# Reading a minibinder interface on a DUF1934 protein

A phenylalanine stands out on one strand of our target, a DUF1934 domain-containing protein from Paenibacillus. Its ring belongs to a hydrophobic patch bordered by polar side chains and loops, and a 69-residue helical minibinder is modelled against it.

Target sequence: MHTGGAVPVRIVLESSQEGAAPSMTRHTGLLYNKPKSIFIRYDEQEQQGGESAAVGTTIRWDGQELKLIRRGAVESEQSFVAGRRTGGIYRSALAEFRLETETTYLTVVTPQEALLPIAMEWHYQLWLSGEHAGQFQIRLTLQEE

Starting binder: DIEEIIELLAEFNGGEPPPKIIDVVRRLAKNGYSPTKILKIIVAIQKNFRGKDTSALEKVLEERLRRSQ

Predicted starting complex, target first:
């Protein structure tokens, strides 16, 4: 068997704001296992005025920091480090904000004998240009395609 | 008027909006944010951080931005 360094994965992303029902999205993407980090890449289509627009999402986990980058119809950057407040950006055709994120919980669970499955969970408080926007919980699971 | 934003959110949500989102709207209004700025913030929350389809809300926001020119 010949592997080219990227592993196809199924991604389940659950997100919730405190006091609201969780939403769930599913994606397919690629996992890159590097010496010091894991990279996850997936693309999605966003609805914008009745048209689809592409957004590419990259997640990096280096054992301490989870970095989330989105590019395309939405451009955003967030860093999550347990117990710390970090800065980021959000930009779309309709709005632009500075982000501040305070991460209150962050775990990444990997199996002992295999690369997959992987479970990531983080909780954070969010500010958009200084205004508190809520508390969020994200759970992301990766499984072999 | 924040009442219009709350009504829009109720229509978008197909019922009463989540209490936490209403709290955000009311707090922003109390802090002096315009209805257009409040709507920008709510759309970002719903779309990017809750993963909701905000196409209908975005159309309303686009129209409000055009009128403010």
């Amino acid at each position: 068997m010949h592997t080219g360094g990227a592993v196809p994965v199924r991604i389940v992303l659950e997100s919730s704001q405190e006091g609201a029902a969780p939403s769930m999205t599913r994606h397919t993407g690629l996992l890159y296992n590097k010496p010091k980090s894991i990279f996850i890449r997936y693309d999605e289509q966003e609805q914008q005025g009745g048209e689809s627009a592409a957004v590419g999402t990259t997640i990096r986990w280096d054992g301490q920091e989870l970095k989330l980058i989105r590019r395309g119809a939405v451009e955003s950057e967030q860093s999550f480090v347990a117990g710390r407040r970090t800065g980021g950006i959000y930009r779309s055709a309709l709005a632009e904000f500075r982000l501040e994120t305070e991460t209150t919980y962050l775990t990444v669970v990997t199996p002992q004998e295999a690369l997959l499955p992987i479970a990531m969970e983080w909780h954070y408080q969010l500010w958009l240009s200084g205004e508190h926007a809520g508390q969020f919980q994200i759970r992301l699971t990766l499984q072999e395609e | 008027d924040i009442e219009e934003i709350i009504e829009l959110l109720a229509e978008f949500n197909g019922g009463e909006p989540p209490p936490k989102i209403i709290d955000v709207v009311r707090r922003l209004a109390k802090n002096g944010y315009s209805p257009t700025k409040i709507l920008k913030i709510i759309v970002a929350i719903q779309k990017n951080f809750r993963g909701k389809d905000t196409s209908a809300l975005e159309k309303v926001l686009e129209e409000r931005l055009r009128r403010s020119q």

Every structure and outcome here is computed, with a model's assessment of the interface standing in for any experiment. Each mutant is compared with the parent, the best design up to that point. Mutations always refer to the binder.

## 1. L65I

Leu65, in binder helix 4, only grazes the target's Leu94. Does it matter where this side chain branches?

Prediction: The mutation is harmless, and the parent stays. Isoleucine grazes Leu94 too, so this marginal contact seems to accept either shape.

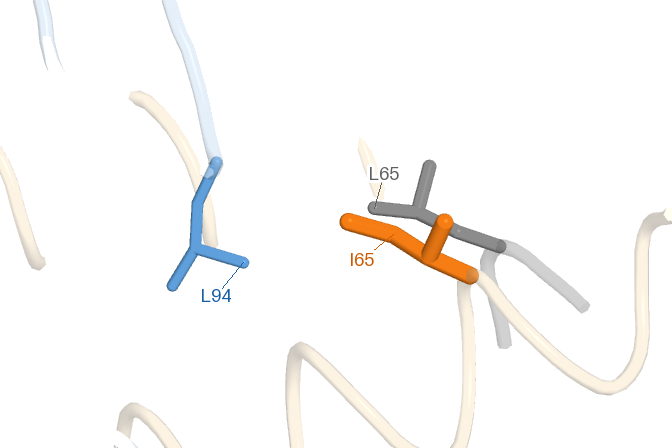
L65I beside target Leu94, with the old side chain gray, the new one orange and target residues blue. These views use one predicted model apiece and draw its polar contacts as dashes; only those that persist from model to model count as bonds in the text.

## 2. P19L

Binder Pro19, in helix 2, brushes the target's Gly19. What happens with leucine in its place?

Prediction: Binding is reduced, so proline stays. Leucine finds no lasting contact, although binder Arg50 gains a hydrogen bond to the backbone of target Ala21. Proline's ring may help by restraining the binder's backbone.

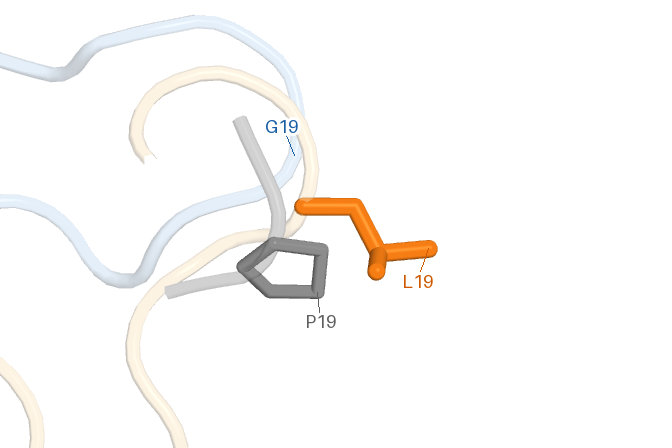
P19L near target Gly19.

## 3. L28K + N31Q

In binder helix 2, Leu28 rests against the target's Glu131, and Asn31 just reaches it. How do lysine and glutamine fare beside this acid?

Prediction: The pair is expected to weaken binding greatly and is dropped. The model cannot place the mutant reliably, so there are no new contacts to read. Lysine might complement glutamate, but losing leucine could disturb helix packing. Neither mutation can be blamed individually.

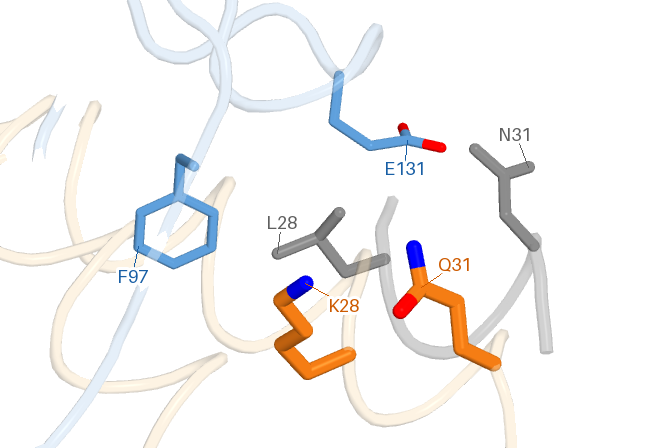
L28K + N31Q laid onto the parent's pose, with target Phe97 and Glu131.

## 4. R27E + L61I

Binder Arg27, in helix 2, lies against target His132 and hydrogen-bonds to its backbone. Binder Leu61, in helix 4, meets target Leu94. What follows from a charge reversal plus a change of branching?

Prediction: Binding is sharply reduced, and the parent stands. No dependable pose emerges. Glutamate cannot donate arginine's hydrogen bond and may be repelled by target Glu131, though L61I could also contribute.

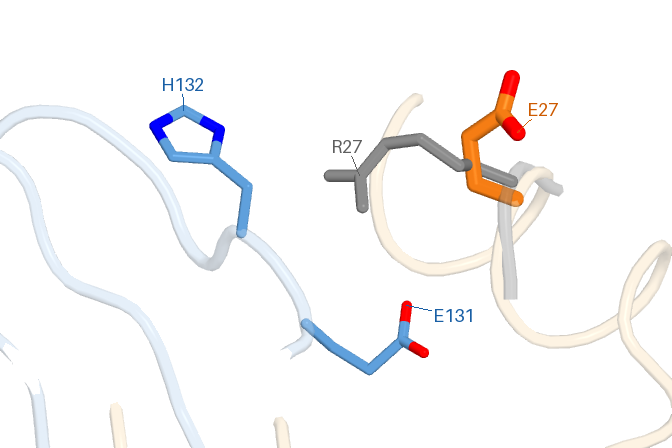
R27E near target Glu131 and His132.

## 5. R50E

Arg50, in binder helix 3, leans on target Gln17 while its backbone hydrogen-bonds to target Ser23. Can an acid do this job?

Prediction: The mutation is harmful and is set aside. The backbone bond survives, but the Gln17 contact goes, as does that between binder Lys20 and target Glu18. Arginine's reach and charge may both matter here.

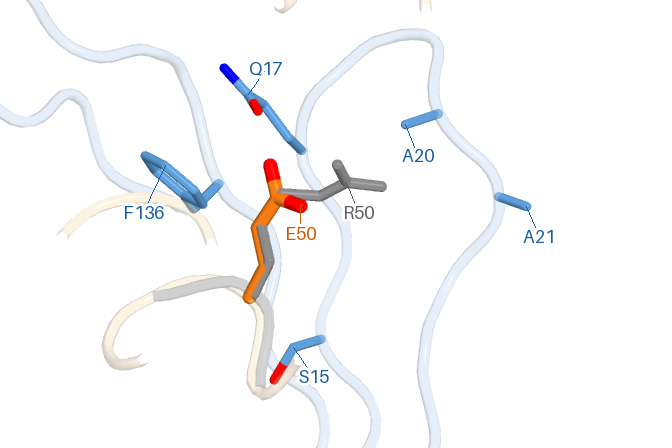
R50E among target Ser15, Gln17, Ala20, Ala21 and Phe136.

## 6. K20N

Binder Lys20, in helix 2, lies along Glu18 in a target loop. What does a shorter, neutral side chain offer?

Prediction: Binding weakens, so lysine remains. Asparagine hydrogen-bonds to the Glu18 backbone, and binder Lys47 gains a salt bridge with target Glu46, while binder Lys40 leaves target Ala95. The new bonds perhaps fail to repay the loss of a positive charge beside Glu18.

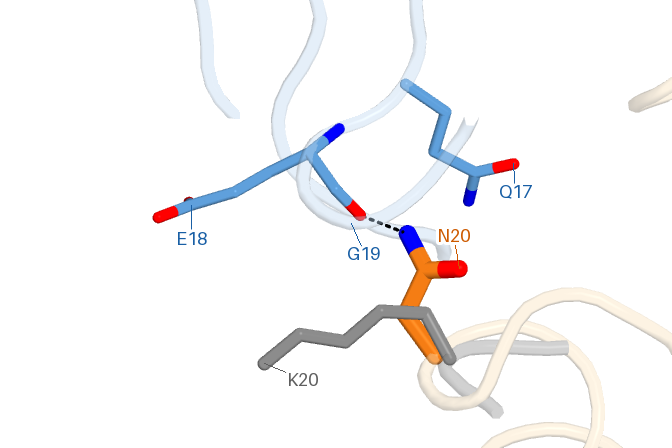
K20N beside target Gln17, Glu18 and Gly19.

## 7. D53G

Asp53, in the loop between binder helices 3 and 4, touches target Gln47. What if its side chain is removed?

Prediction: This is very harmful, and aspartate stays. The mutant's placement is too uncertain to interpret. Glycine may loosen the loop that positions the two helices, besides giving up the contact.

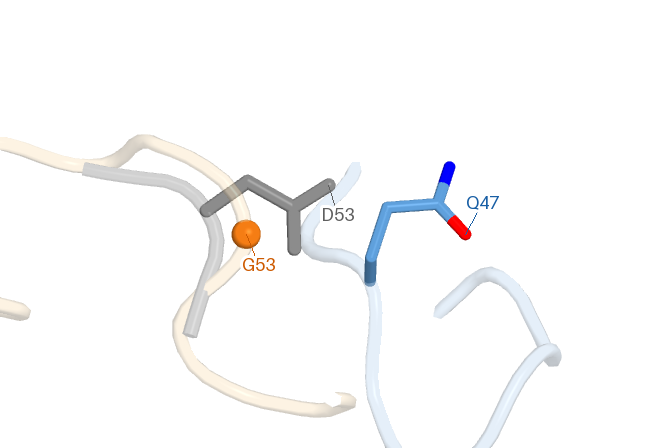
D53G laid onto the parent's pose, beside target Gln47.

## 8. I41F

Ile41, in binder helix 3, sits against the target's Phe97. How does a larger, aromatic side chain fit?

Prediction: I41F strengthens binding, and this mutant becomes the parent. The ring keeps Phe97 and also reaches target Leu128 and Glu131, probably covering surface that isoleucine leaves open.

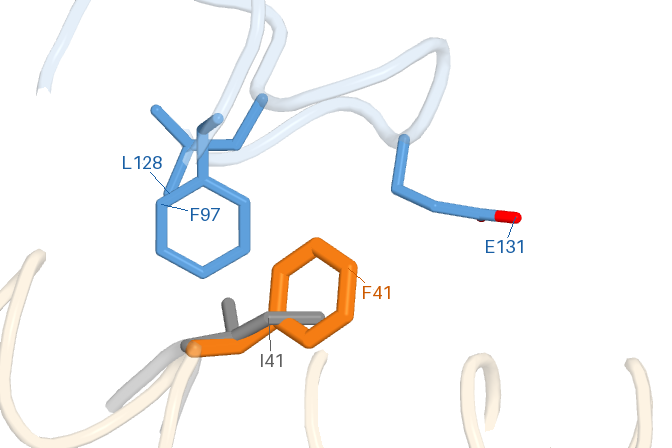
I41F with target Phe97, Leu128 and Glu131.

## 9. K37Y + A44V

In binder helix 3, Lys37 has no persistent target contact, while Ala44 meets target Tyr90 and Phe97. What comes of making both more hydrophobic?

Prediction: Binding is improved, and both mutations carry forward. Tyr37 reaches Phe97, and Val44 keeps alanine's partners. Binder Phe41 adds target Ala133, binder Phe49 leaves target Leu128, and target Leu94 trades binder Glu58 and Glu62 for Val43. Fuller burial of Phe97 is a plausible cause, but the credit belongs to the pair.

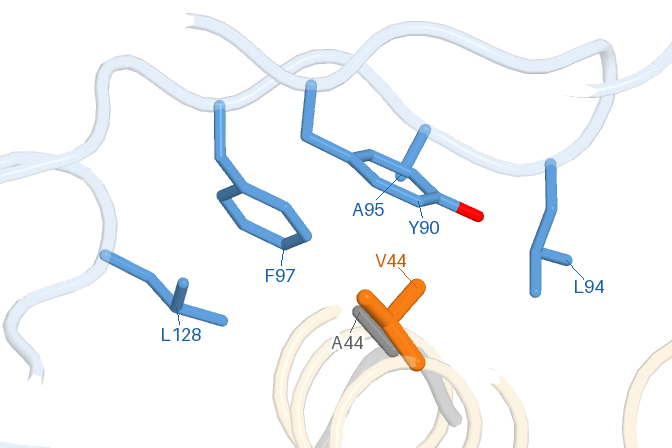
A44V among target Tyr90, Leu94, Ala95, Phe97 and Leu128.

## 10. E58H + E62T

In binder helix 4, Glu58 and Glu62 now only skim target Gln47 and Gly49, respectively. What does replacing both acids do?

Prediction: The pair weakens binding and is discarded. His58 settles against target Gln48, while Thr62 has no regular partner. These contacts do not explain the decline.

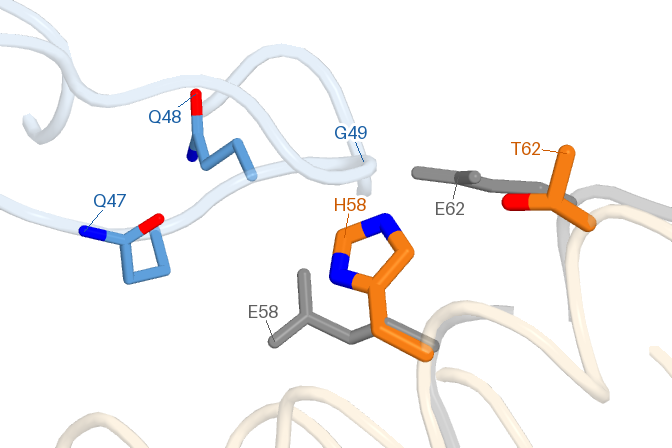
E58H + E62T near target Gln47, Gln48 and Gly49.

## 11. V44L + G51A

Binder Val44 contacts target Tyr90 and Phe97, and Gly51, in the loop after helix 3, lightly touches target Ser23. What happens when each grows by a carbon?

Prediction: Binding is reduced, and the parent is kept. Leu44 additionally reaches target Leu128, and Ala51 still brushes Ser23, but the pose shifts. Amid gains elsewhere, binder Val43 loses target Leu94 and binder Ile45 loses target Phe136. Leucine may be too bulky, or alanine may constrain the loop.

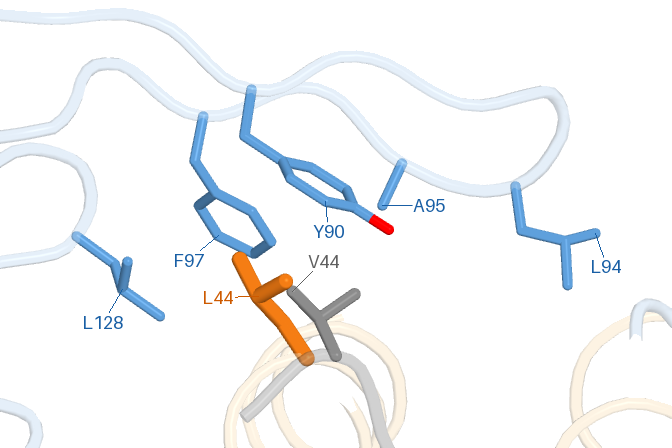
V44L among target Tyr90, Leu94, Ala95, Phe97 and Leu128.

## 12. N48Y + F49V

In binder helix 3, Asn48 hydrogen-bonds to target Glu46 and Tyr90 and, through its backbone, to target Arg70. Binder Phe49 nestles against target Tyr90, Leu99 and Leu126. What if the aromatic ring moves one position earlier?

Prediction: Binding is essentially unchanged, so the parent stays. Tyr48 gives up the hydrogen bonds and lies against target Val74 and Tyr90. Val49 meets target Phe136, and its backbone bonds to target Ser15. Gains and losses appear to balance.

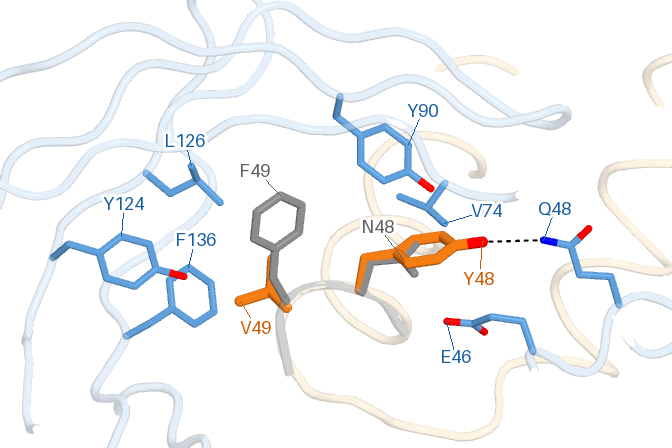
N48Y + F49V with target Glu46, Val74, Tyr90, Leu126 and Phe136.

## 13. I45F + R50M

Ile45, in binder helix 3, contacts target Leu128, Ala133 and Phe136. Binder Arg50 holds target Gln17 and Ser23, and now also hydrogen-bonds to the backbone of target Ala21. How do phenylalanine and methionine compare?

Prediction: Together they are harmful, and neither is kept. Phe45 loses Leu128 but adds target Gln17, Leu126 and Gly134. Met50 touches Gln17 and Phe136 without arginine's hydrogen bonds, and binder Gln46 loses its bond to Gln17. The polar losses may outweigh the added packing.

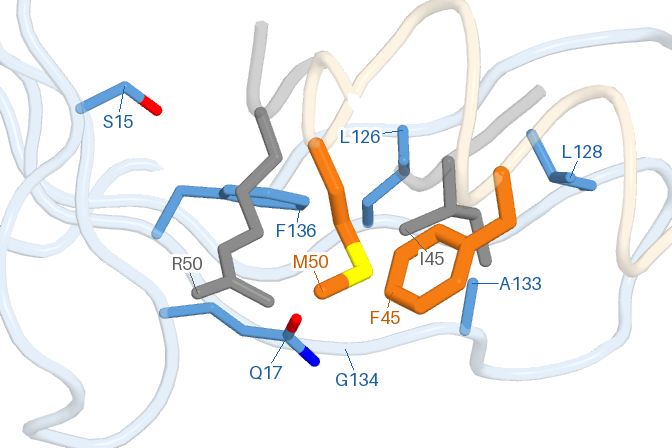
I45F + R50M with target Gln17, Leu126, Leu128, Ala133 and Phe136.

## 14. P35D

Pro35, in binder helix 3, makes no sustained contact with the target. Does an acid here change anything?

Prediction: P35D is harmless but is not adopted. Aspartate also stays clear of the target, which probably explains the tolerance.

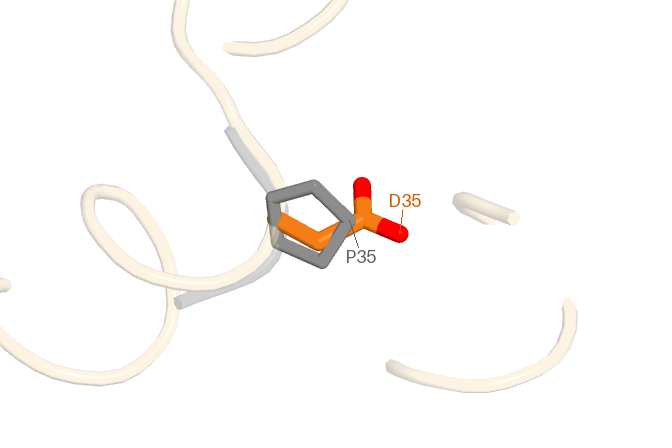
P35D, with no target residue close enough to draw.

## 15. K52L + A56I

Binder loop residue Lys52 grazes target Ser23, and Ala56, in helix 4, has no stable target partner. What do leucine and isoleucine do at these peripheral positions?

Prediction: The pair strengthens binding, giving us a new parent. Leu52 still only grazes Ser23, and Ile56 stays off the target, so contacts do not explain the gain. The mutations might steady the binder's own fold.

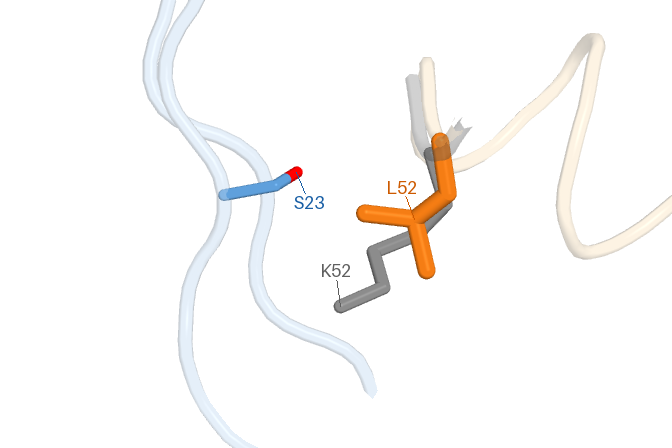
K52L beside target Ser23.

## 16. N48Y

Binder Asn48 still hydrogen-bonds to target Glu46, Tyr90 and Arg70. How does tyrosine behave with binder Phe49 left in place?

Prediction: Binding is reduced, so asparagine stays. Tyrosine again trades those bonds for contact with target Val74 and Tyr90, apparently a poor exchange by itself. F49V may have compensated in mutant 12, although that mutant had a different parent.

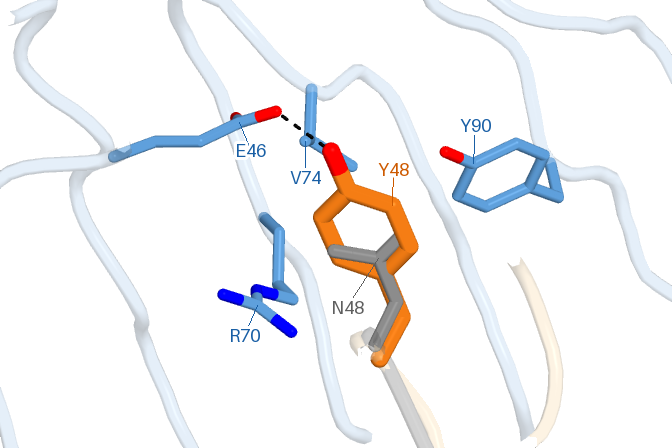
N48Y among target Glu46, Arg70, Val74 and Tyr90.

## 17. I2V

Ile2, in binder helix 1, lies away from the interface. Is trimming it by a carbon felt?

Prediction: Binding is about the same, and the parent remains. Valine makes no lasting target contact either, and presumably serves the fold similarly.

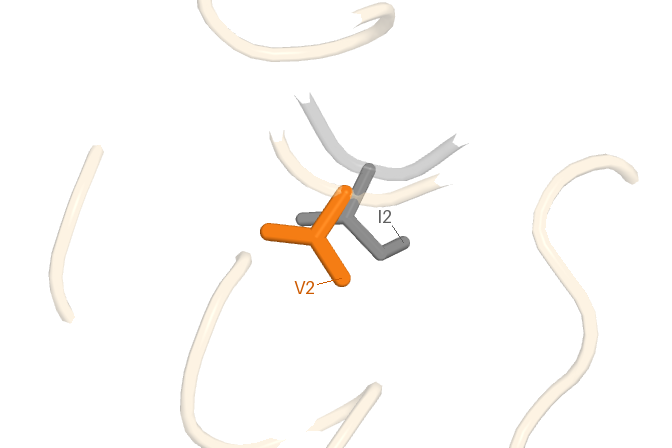
I2V, with no target residue near enough to show.

## 18. F41M + R50A

Binder Phe41 covers target Phe97, Leu128, Glu131 and Ala133, while binder Arg50 engages target Gln17, Ala21 and Ser23. What follows when both shrink?

Prediction: The mutations weaken binding and are left behind. Met41 keeps the ring's partners except Ala133. Ala50 retains only the backbone bond to Ser23, and binder Gln46 again loses Gln17. Either mutation could be responsible.

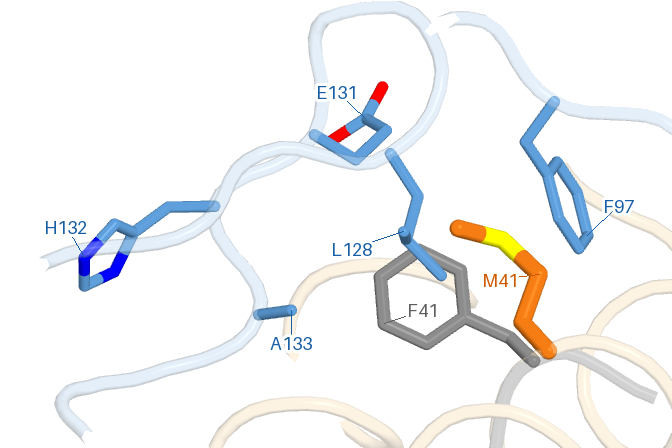
F41M with target Phe97, Leu128, Glu131, His132 and Ala133.

## 19. R50M

Binder Arg50 lies on target Gln17 and bonds to target Ala21 and Ser23. What does methionine do here on its own?

Prediction: R50M is harmful, and arginine is retained. Methionine keeps Gln17 and the Ser23 bond and adds target Phe136, but the Ala21 bond disappears. Binder Gln46 loses its bond to Gln17, and binder Pro18 leaves target Ala20. Considering glutamate and alanine too, this position seems to need a long, positive side chain able to donate hydrogen bonds.

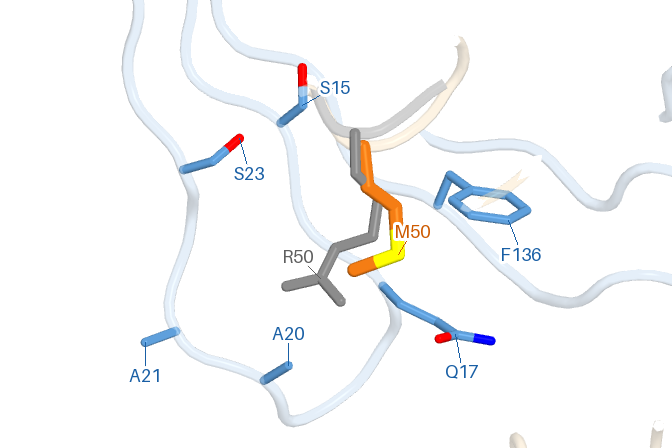
R50M among target Ser15, Gln17, Ala20, Ala21, Ser23 and Phe136.

## What this target wants

The best design is mutant 15, carrying K37Y + I41F + A44V + K52L + A56I. Its predicted binding is greatly improved over the start, and the model is confident of its interface.

Final binder: DIEEIIELLAEFNGGEPPPKIIDVVRRLAKNGYSPTYILKFIVVIQKNFRGLDTSILEKVLEERLRRSQ

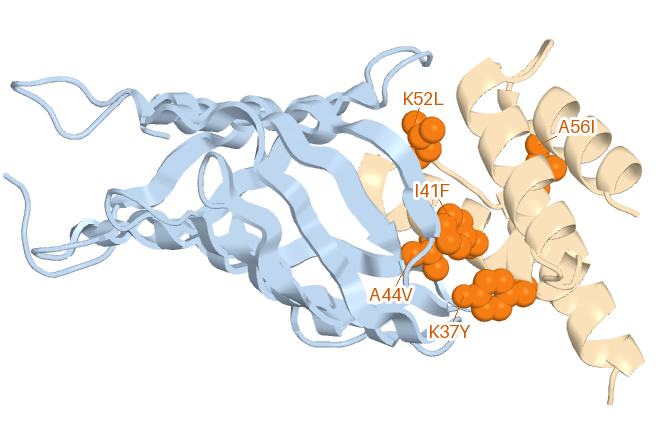
The final complex, with the target pale blue, the binder pale orange and side chains that differ from the start as orange spheres.

The predictions favor a hydrophobic face on binder helix 3. Aromatic Phe41, joined by Tyr37 and compact Val44, covers target Phe97, while binder Ile45 and Phe49 extend the packing toward target Phe136, Leu99 and Leu126. Leucine at binder position 52 and isoleucine at 56 are favored as a pair, for reasons the interface does not reveal.

Around that face, the predictions favor keeping polar partners: binder Asn48 for target Glu46, Arg70 and Tyr90, binder Arg50 for target Gln17 and Ala21, and binder Lys20 for target Glu18. They also favor preserving binder Pro19 and Asp53 and, on evidence from paired mutations only, binder Arg27, Leu28 and Asn31 beside target Glu131 and His132.

They argue against glycine at binder position 53 and against trading hydrogen bonds for hydrophobic contact through a lone change at 48 or 50. Further bulk at 44 or 45 also looks unpromising, though neither change is tested alone.